# Mutations in an antibody Fv designed against a Fur family regulator

The target was the Fur family iron response transcriptional regulator of Novispirillum itersonii.

Target sequence: MPLPALPVGQPIAAFLRRHNIKPSRQRLAILKTLQETNGSHITPEAFHRNLTAAGHGLSVGTVYNTLNQLTEAGLLRRLVYQDRHWFSLDPARRLHVFNETSGHLEDIPLPGMADLPTVDSPPGYEVTDVDVFVRVRIRR

Starting Fv: VH: QVQLVQSGAEVKKPGASVKVSCKASGYIFEEYYIHWVRQAPGQGLEWIGKIFPVPRETHFNQKFEDRATLTVDRSTSTVYMELSSLRSEDTAVYYCAKSSGGGLDYWGQGTTVTVSS VL: DIQMTQSPSSLSASVGDRVTITCRTSGNIYRELAWYQQKPGKAPKLLIYNADSLADAVPSRFSGSGSGTDYTLTISSLQPEDFATYYCQHANNYTSTFGGGTKVEIK

A model of the two together, with the target as the first chain:
């Protein structure tokens, strides 16, 4: 089960307060834009472009700070792959597809996909998380 | 036009510290790692470490972990590499480089650090 | 940590030759490998990333291949501007390592 998703049909302000985030015009704009995002992964640069296209003149720093606040609240999940940071809109997702042709994490269906492997803790260690990255490219 | 401009050459005595700057422009500074790589005279490339500006996240070659420090000034889009307890074998050209995700696609011009008694 | 062994350490070749440089790793690096060209007094230049992807503005005579622990850089027809030193690099989310370099000299 994913962590609590962004609200559908609920006031965004009440949702933010329930997660101990003070509502602001900037944060409301960011959440609205996140709800309208197609795909499960974003980069801050692409997301900032979407905010600007939707008429919101927010700084890149404000976008980063808010995405990090949402991550700390468990509403987003930050991933590091290919020497880059990505934000997942589905905090429970552990299977990721990297398209080598585009250089992006994308929602490409994997035929015959089974459950993720079970990982037992090595002696003396605790497994804190598991992520699987499948790399694909457009066939020639 | 991505640019990484480094501070000028340094001459230091053994035991001192050096702090090299790397000013970035032409891309979204907060979205990419900056790596530090050095090259001693006549030698190959040696990776020192990397920094992600926000949130600040650093990783180091174990060889340098107790002597190297990476910091960032977001307001000037500048990364700093400080190397302490300098020895003569630290004489090298020090480079900063921007990650593209798959490799280091833009490099600074290099900063020569000379450590001599 | 992953150890990178580049071979040969140097080679002599003529314009028009096919040149092959290898990079061998101490463990599987899952094609997380880049190749760089460096000329004297200059910063390195990225040629290949993800083992076989050509970087922007790099001539098509450069190609990369390999998987697991064995990787190669090939220059199909050596040009005068290709006399340089070449480095492989492995990087993951945490650390990076360069190979020792291969100097390509004019015969």
């Amino acid at each position: 089960m994913p962590l609590p998703a962004l609200p559908v049909g609920q006031p965004i302000a009440a949702f933010l307060r329930r997660h101990n985030i003070k509502p602001s015009r900037q944060r409301l704009a960011i959440l609205k834009t996140l709800q309208e995002t197609n795909g499960s992964h974003i980069t801050p640069e692409a997301f900032h472009r979407n905010l600007t296209a939707a008429g919101h003149g927010l700084s890149v720093g404000t976008v980063y700070n808010t995405l990090n606040q949402l991550t700390e609240a468990g509403l987003l999940r930050r991933l590091v792959y290919q020497d880059r940071h990505w934000f997942s809109l589905d905090p429970a997702r552990r299977l990721h597809v990297f398209n080598e042709t585009s250089g992006h994490l994308e929602d490409i269906p994997l035929p015959g996909m089974a459950d993720l492997p079970t990982v037992d803790s090595p002696p003396g260690y605790e497994v804190t998380d598991v992520d699987v990255f499948v790399r694909v490219r457009i066939r020639r | 036009q991505v640019q990484l401009v480094q501070s000028g050459a340094e001459v230091k005595k053994p035991g001192a510290s050096v702090k090299v700057s790397c000013k970035a422009s032409g891309y979204i500074f907060e979205e990419y790692y900056i790596h530090w790589v050095r090259q001693a005279p006549g030698q190959g490339l040696e990776w020192i470490g990397k920094i992600f500006p926000v949130p600040r996240e650093t990783h180091f070659n174990q060889k340098f972990e107790d002597r190297a420090t990476l910091t960032v000034d977001r307001s000037t889009s500048t990364v700093y590499m400080e190397l302490s307890s300098l020895r003569s074998e630290d004489t090298a050209v020090y480079y900063c480089a921007k990650s593209s995700g798959g490799g280091l696609d833009y490099w600074g011009q290099g900063t020569t650090v000379t450590v001599s008694s | 940590d992953i150890q990178m062994t580049q071979s040969p350490s140097s080679l002599s070749a003529s314009v028009g030759d096919r040149v092959t440089i290898t990079c061998r790793t101490s463990g599987n690096i899952y094609r997380e490998l880049a190749w760089y060209q460096q000329k004297p007094g200059k910063a390195p230049k990225l040629l290949i990333y993800n083992a076989d992807s050509l970087a922007d503005a790099v001539p098509s005579r450069f190609s990369g291949s390999g998987s697991g622990t064995d990787y190669t850089l090939t220059i199909s027809s050596l040009q005068p501007e290709d006399f340089a030193t070449y480095y492989c690099q492995h990087a993951n989310n945490y650390t990076s390592t360069f190979g020792g370099g291969t100097k390509v000299e004019i015969k």

No binding was measured; all structures and outcomes described here were computed predictions.

1. The first candidate carried H:Y33->F in CDR-H1 (each chain is numbered sequentially; H: and L: mark the binder's heavy and light chains, and target residues have no prefix). The tyrosine had rested against D83 and H85 and hydrogen-bonded to H85. The mutation was predicted to impair binding relative to the starting baseline. Phenylalanine touched V80 and D83 but lost H85, while H:R74 gained a hydrogen bond to N65. The hydroxyl probably mattered as a polar link to the target histidine.

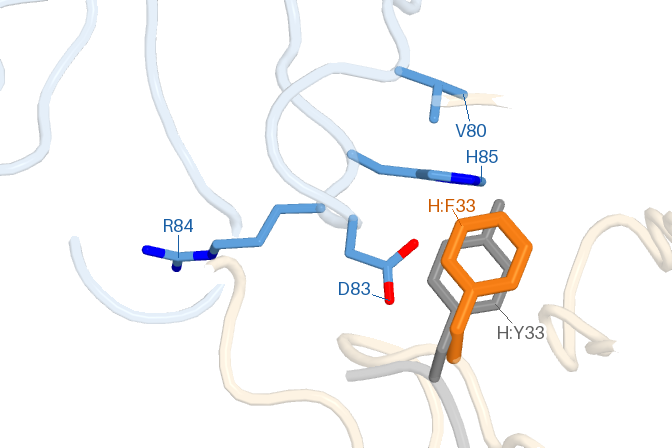
H:Y33->F, with the old side chain in gray, the new one in orange and target residues V80, D83, R84 and H85 in blue. Only one of the repeated predictions is pictured each time, with dashes for its possible hydrogen bonds; the description keeps to bonds found in a majority of the models.

2. H:F52->W enlarged the CDR-H2 ring that lay against H85. This was expected to reduce affinity sharply. No reliable binding arrangement emerged, so contacts could not explain the result, although the larger indole may have been hard to accommodate.

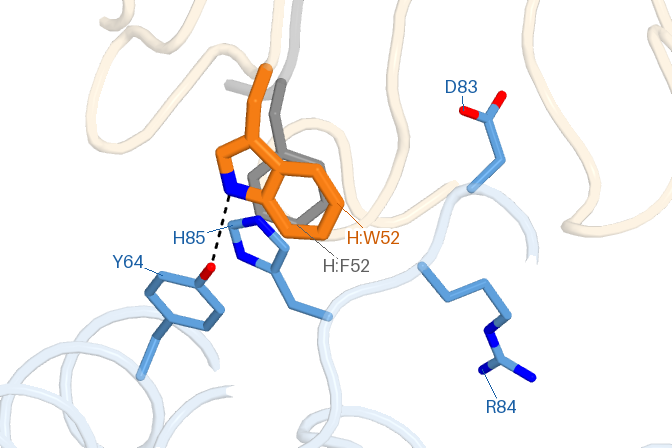
H:F52->W beside target residues Y64, D83, R84 and H85.

3. H:F52->Q exchanged the same ring, next to H85, for a flexible amide. Binding was predicted to be severely impaired, and the complex again could not be placed with confidence. With both a larger aromatic and a polar replacement disfavored, the site appeared to suit the size and flat, nonpolar face of phenylalanine.

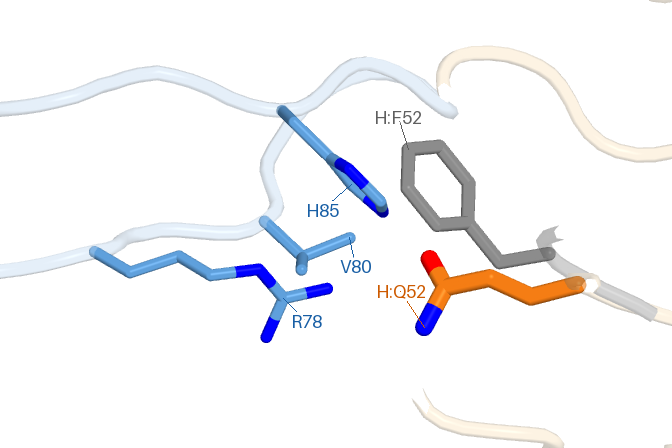
H:F52->Q with target residues R78, V80 and H85.

4. H:Y32->F/H:Y33->N altered neighboring CDR-H1 tyrosines, the first of which had leaned on R84 and the second on D83 and H85. The pair was expected to reduce affinity greatly. The model gave no trustworthy complex. Losing the ring and hydroxyl of H:Y33 was a plausible cause, but the two effects could not be separated.

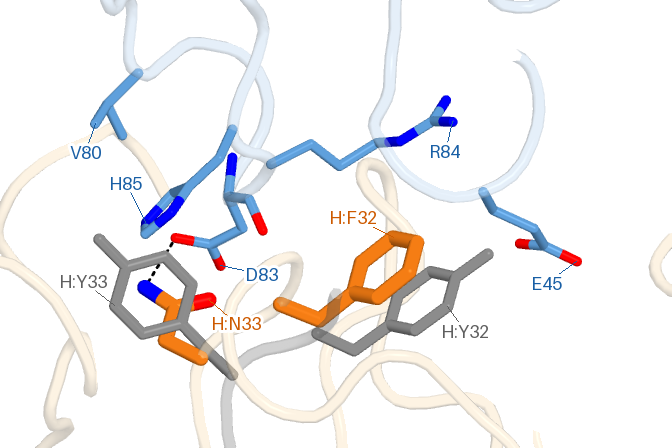
H:Y32->F/H:Y33->N among target residues E45, V80, D83, R84 and H85.

5. H:G101->E/L:N93->Y changed a CDR-H3 glycine that grazed Q82, D83 and R84, and a CDR-L3 asparagine that touched V80 and hydrogen-bonded to its backbone. Together they were predicted to impair binding severely. The docking was too uncertain to read. A carboxylate near D83 might have been repelled, or the bulky tyrosine might have broken the backbone bond.

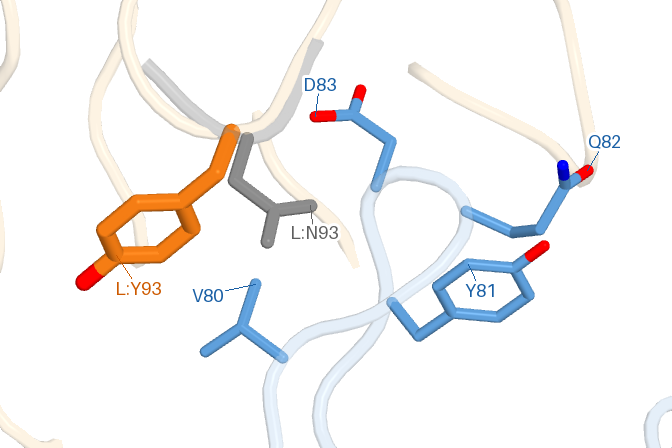
L:N93->Y, laid onto the baseline pose, with target residues V80, Y81, Q82 and D83.

6. H:E31->N shortened and neutralized a CDR-H1 glutamate. That residue had formed a salt bridge with R84, hydrogen-bonded to T43, the E45 backbone and (through its own backbone) Y64, and pressed against P44 and the like-charged E45. A large reduction in affinity was expected. No dependable structure was obtained; asparagine perhaps surrendered the polar interactions while offering little nonpolar surface in return.

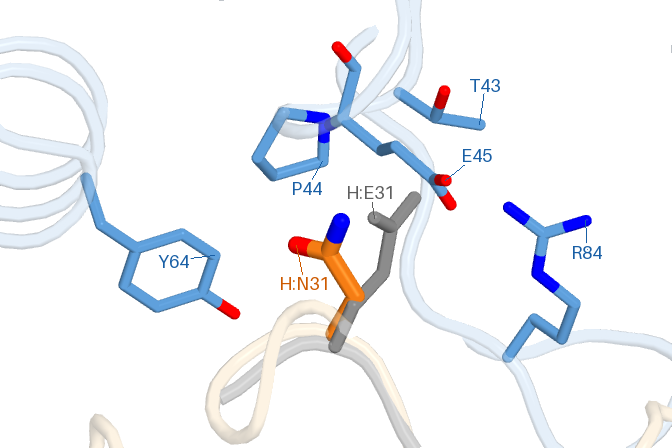
H:E31->N with target residues T43, P44, E45, Y64 and R84.

7. H:G102->Y added an aromatic ring in CDR-H3, where glycine had only brushed Q82. It was predicted to improve binding, and this candidate became the baseline. The tyrosine made no consistent contact with the target, but L:E32 gained a hydrogen bond to Q82 and close contact with R135. The benefit may therefore have been indirect, as replacing a flexible glycine can steady a loop and reposition its neighbors.

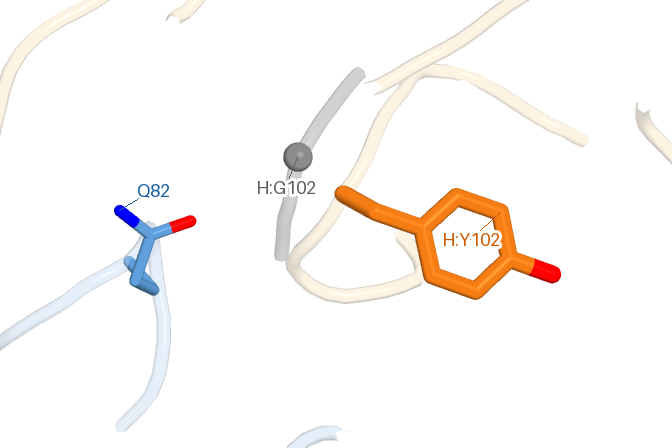
H:G102->Y near target residue Q82.

8. H:V54->I/H:P55->L enlarged two CDR-H2 residues, a valine at the fringe of Y64 and N68 and a proline resting on R78. The combination was expected to reduce affinity and was not retained. H:I54 reached Y64, H:L55 stayed on R78 and H:S99 settled against D83, but H:E30 lost its packing on Y64 and L:E32 its bond to Q82. The added bulk may have shifted the interface, though neither mutation could be singled out.

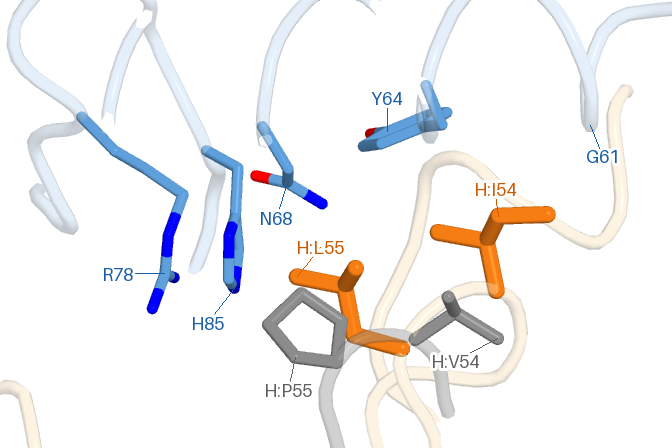
H:V54->I/H:P55->L with target residues G61, Y64, N68, R78 and H85.

9. H:G101->L placed a branched hydrophobic side chain where glycine had skimmed Q82, D83 and R84. The prediction was for strongly impaired binding. Leucine contacted Q82, R84, W86, F98 and G103 of the target, and H:S99 met D83, while the bond from L:E32 to Q82 disappeared. These contacts did not readily explain so large a loss; leucine's particular shape may have fitted poorly beside the polar Q82 to R84 turn.

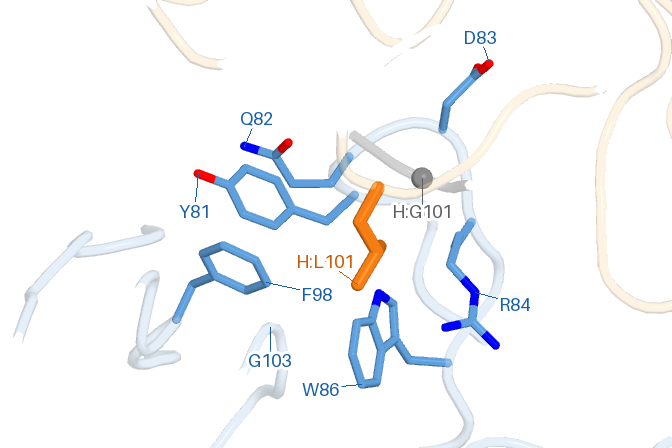
H:G101->L among target residues Y81, Q82, D83, R84, W86, F98 and G103.

10. H:E31->L/L:N93->P replaced the glutamate that engaged T43, P44, E45 and R84, along with the asparagine that now hydrogen-bonded to the backbones of V80 and Q82. Affinity was expected to be greatly reduced. No convincing complex was found, leaving each mutation's share unknown. Proline, however, cannot donate hydrogen bonds and restricts the backbone, so it could have loosened the hold of CDR-L3.

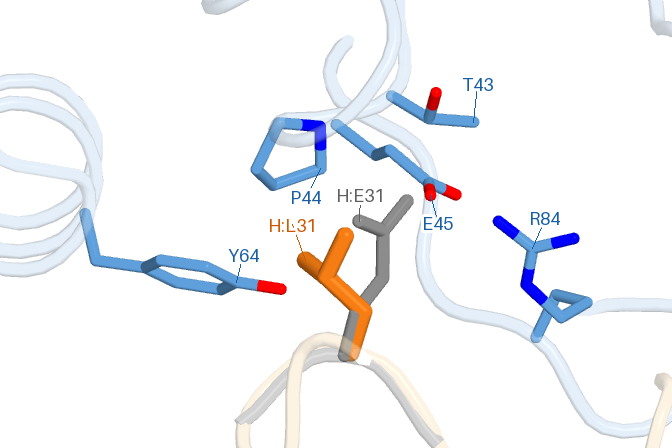
H:E31->L, laid onto the baseline pose, with target residues T43, P44, E45, Y64 and R84.

11. H:E31->L/H:P55->L substituted leucine for both the glutamate between E45 and R84 and the proline on R78. This candidate was expected to enhance affinity, and both mutations joined H:G102->Y in the baseline. H:L31 nestled against P44, E45, V60 and Y64, H:L55 and H:F52 reached Y64, and H:S99 pressed on D83. Packing was lost between H:E30 and Y64, H:Y32 and R84, and H:Y33 and H85. A hydrophobic cluster around Y64, with relief of the repulsion from E45, probably outweighed the lost salt bridge. Neither leucine was tested alone, and each had appeared in a disfavored pair, which suggested that their earlier partners had contributed to those losses.

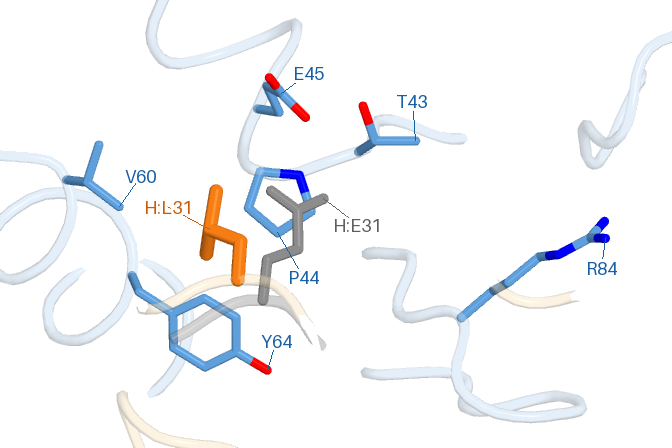
H:E31->L with target residues T43, P44, E45, V60, Y64 and R84.

12. H:I28->E put a charge in CDR-H1 where isoleucine had covered E45 and V60. It was predicted to impair binding, so isoleucine stayed. The glutamate made only glancing contact with target residues H48 and V60, probably because a carboxylate suited neither the nonpolar valine nor the acidic E45.

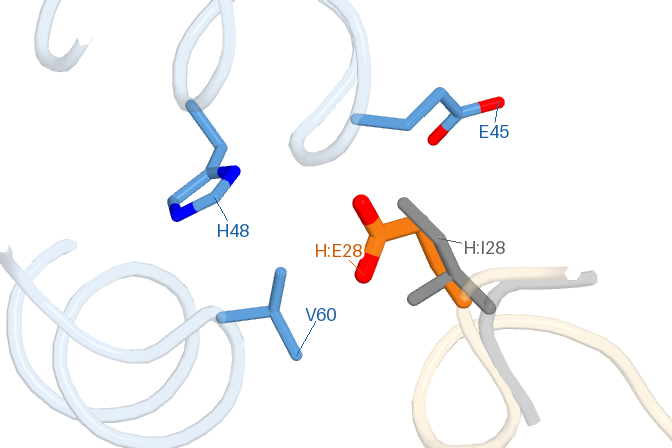
H:I28->E beside target residues E45, H48 and V60.

13. H:G101->Y introduced a ring at the glycine bordering Q82, D83 and R84. Predicted affinity was essentially unchanged, and the baseline was kept. Tyrosine lay against R84 and G103 of the target. Size alone thus seemed not to explain the result with leucine; a flat ring apparently found room, though without net benefit.

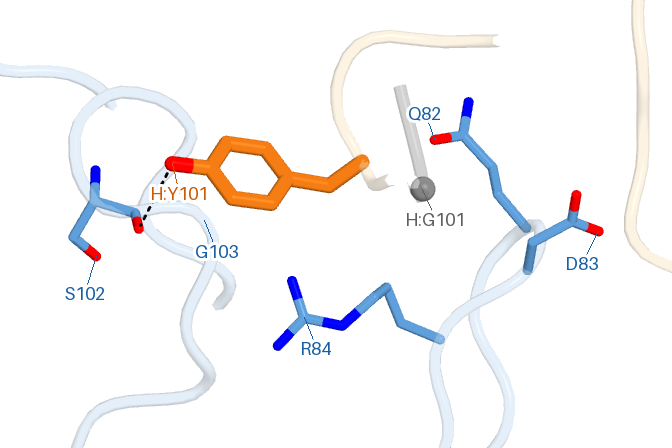
H:G101->Y with target residues Q82, D83, R84, S102 and G103.

14. H:L31->I moved the branch point of the side chain that spanned P44, E45, V60 and Y64. The mutation was expected to reduce affinity and was not carried forward. Isoleucine kept E45 and V60 but lost P44 and Y64, suggesting that branching nearer the backbone covered this patch less well despite similar hydrophobicity.

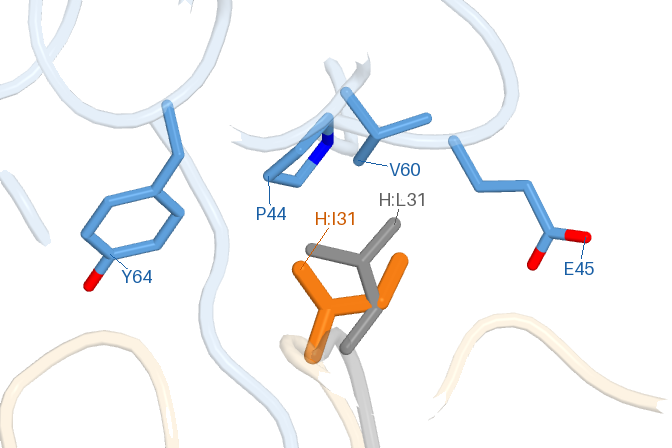
H:L31->I with target residues P44, E45, V60 and Y64.

The best design overall was candidate 11, which differed from the start by H:E31->L/H:P55->L/H:G102->Y. Together these mutations were predicted to improve binding greatly, although confidence in the modelled interface was only moderate.

Final Fv: VH: QVQLVQSGAEVKKPGASVKVSCKASGYIFELYYIHWVRQAPGQGLEWIGKIFPVLRETHFNQKFEDRATLTVDRSTSTVYMELSSLRSEDTAVYYCAKSSGYGLDYWGQGTTVTVSS VL: DIQMTQSPSSLSASVGDRVTITCRTSGNIYRELAWYQQKPGKAPKLLIYNADSLADAVPSRFSGSGSGTDYTLTISSLQPEDFATYYCQHANNYTSTFGGGTKVEIK

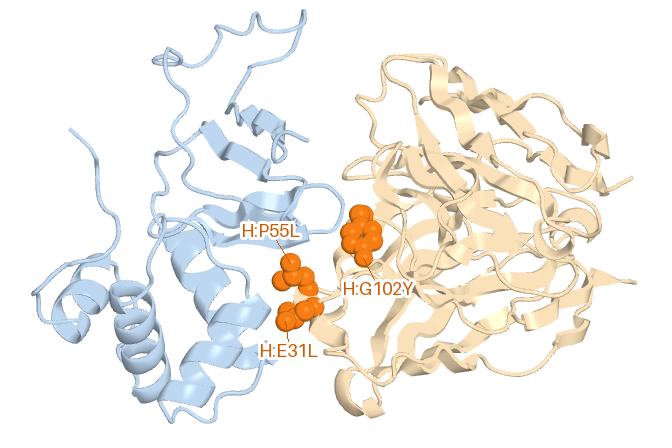
The final complex, with the target in pale blue, the binder in pale orange and the side chains that differ from the start as orange spheres.

Against this target, the predictions favored nonpolar side chains of suitable shape over the helical surface of P44, E45, V60 and Y64. Isoleucine was preferred at H:28 and leucine at H:31, while H:F52, H:V54 and H:L55 gathered around Y64.

Along V80 to H85, the favored design relied more on polar partners. D83 received a salt bridge from H:K50 and hydrogen bonds from H:H35 and H:S99, H:Y33 bonded to H85, and L:N93 held the backbones of V80 and Q82. In the final model H:Y102 also rested on R84, and H:Y32 bonded to E45. Acidic light-chain residues met the target's C-terminal arginines, L:E32 pairing with R135 and L:D52 with R137 and R140. These acids, like H:H35, H:K50 and H:S99, were never varied, so their value was inferred from contacts alone.

The predictions argued against removing the H:Y33 hydroxyl, and against tryptophan or glutamine at H:52, glutamate at H:28, asparagine or isoleucine at H:31, and leucine at H:101, where glycine sufficed. Replacing L:N93 was also disfavored, though it was tested only in pairs. Overall, they favored extending hydrophobic contact around Y64 while preserving the polar network around D83.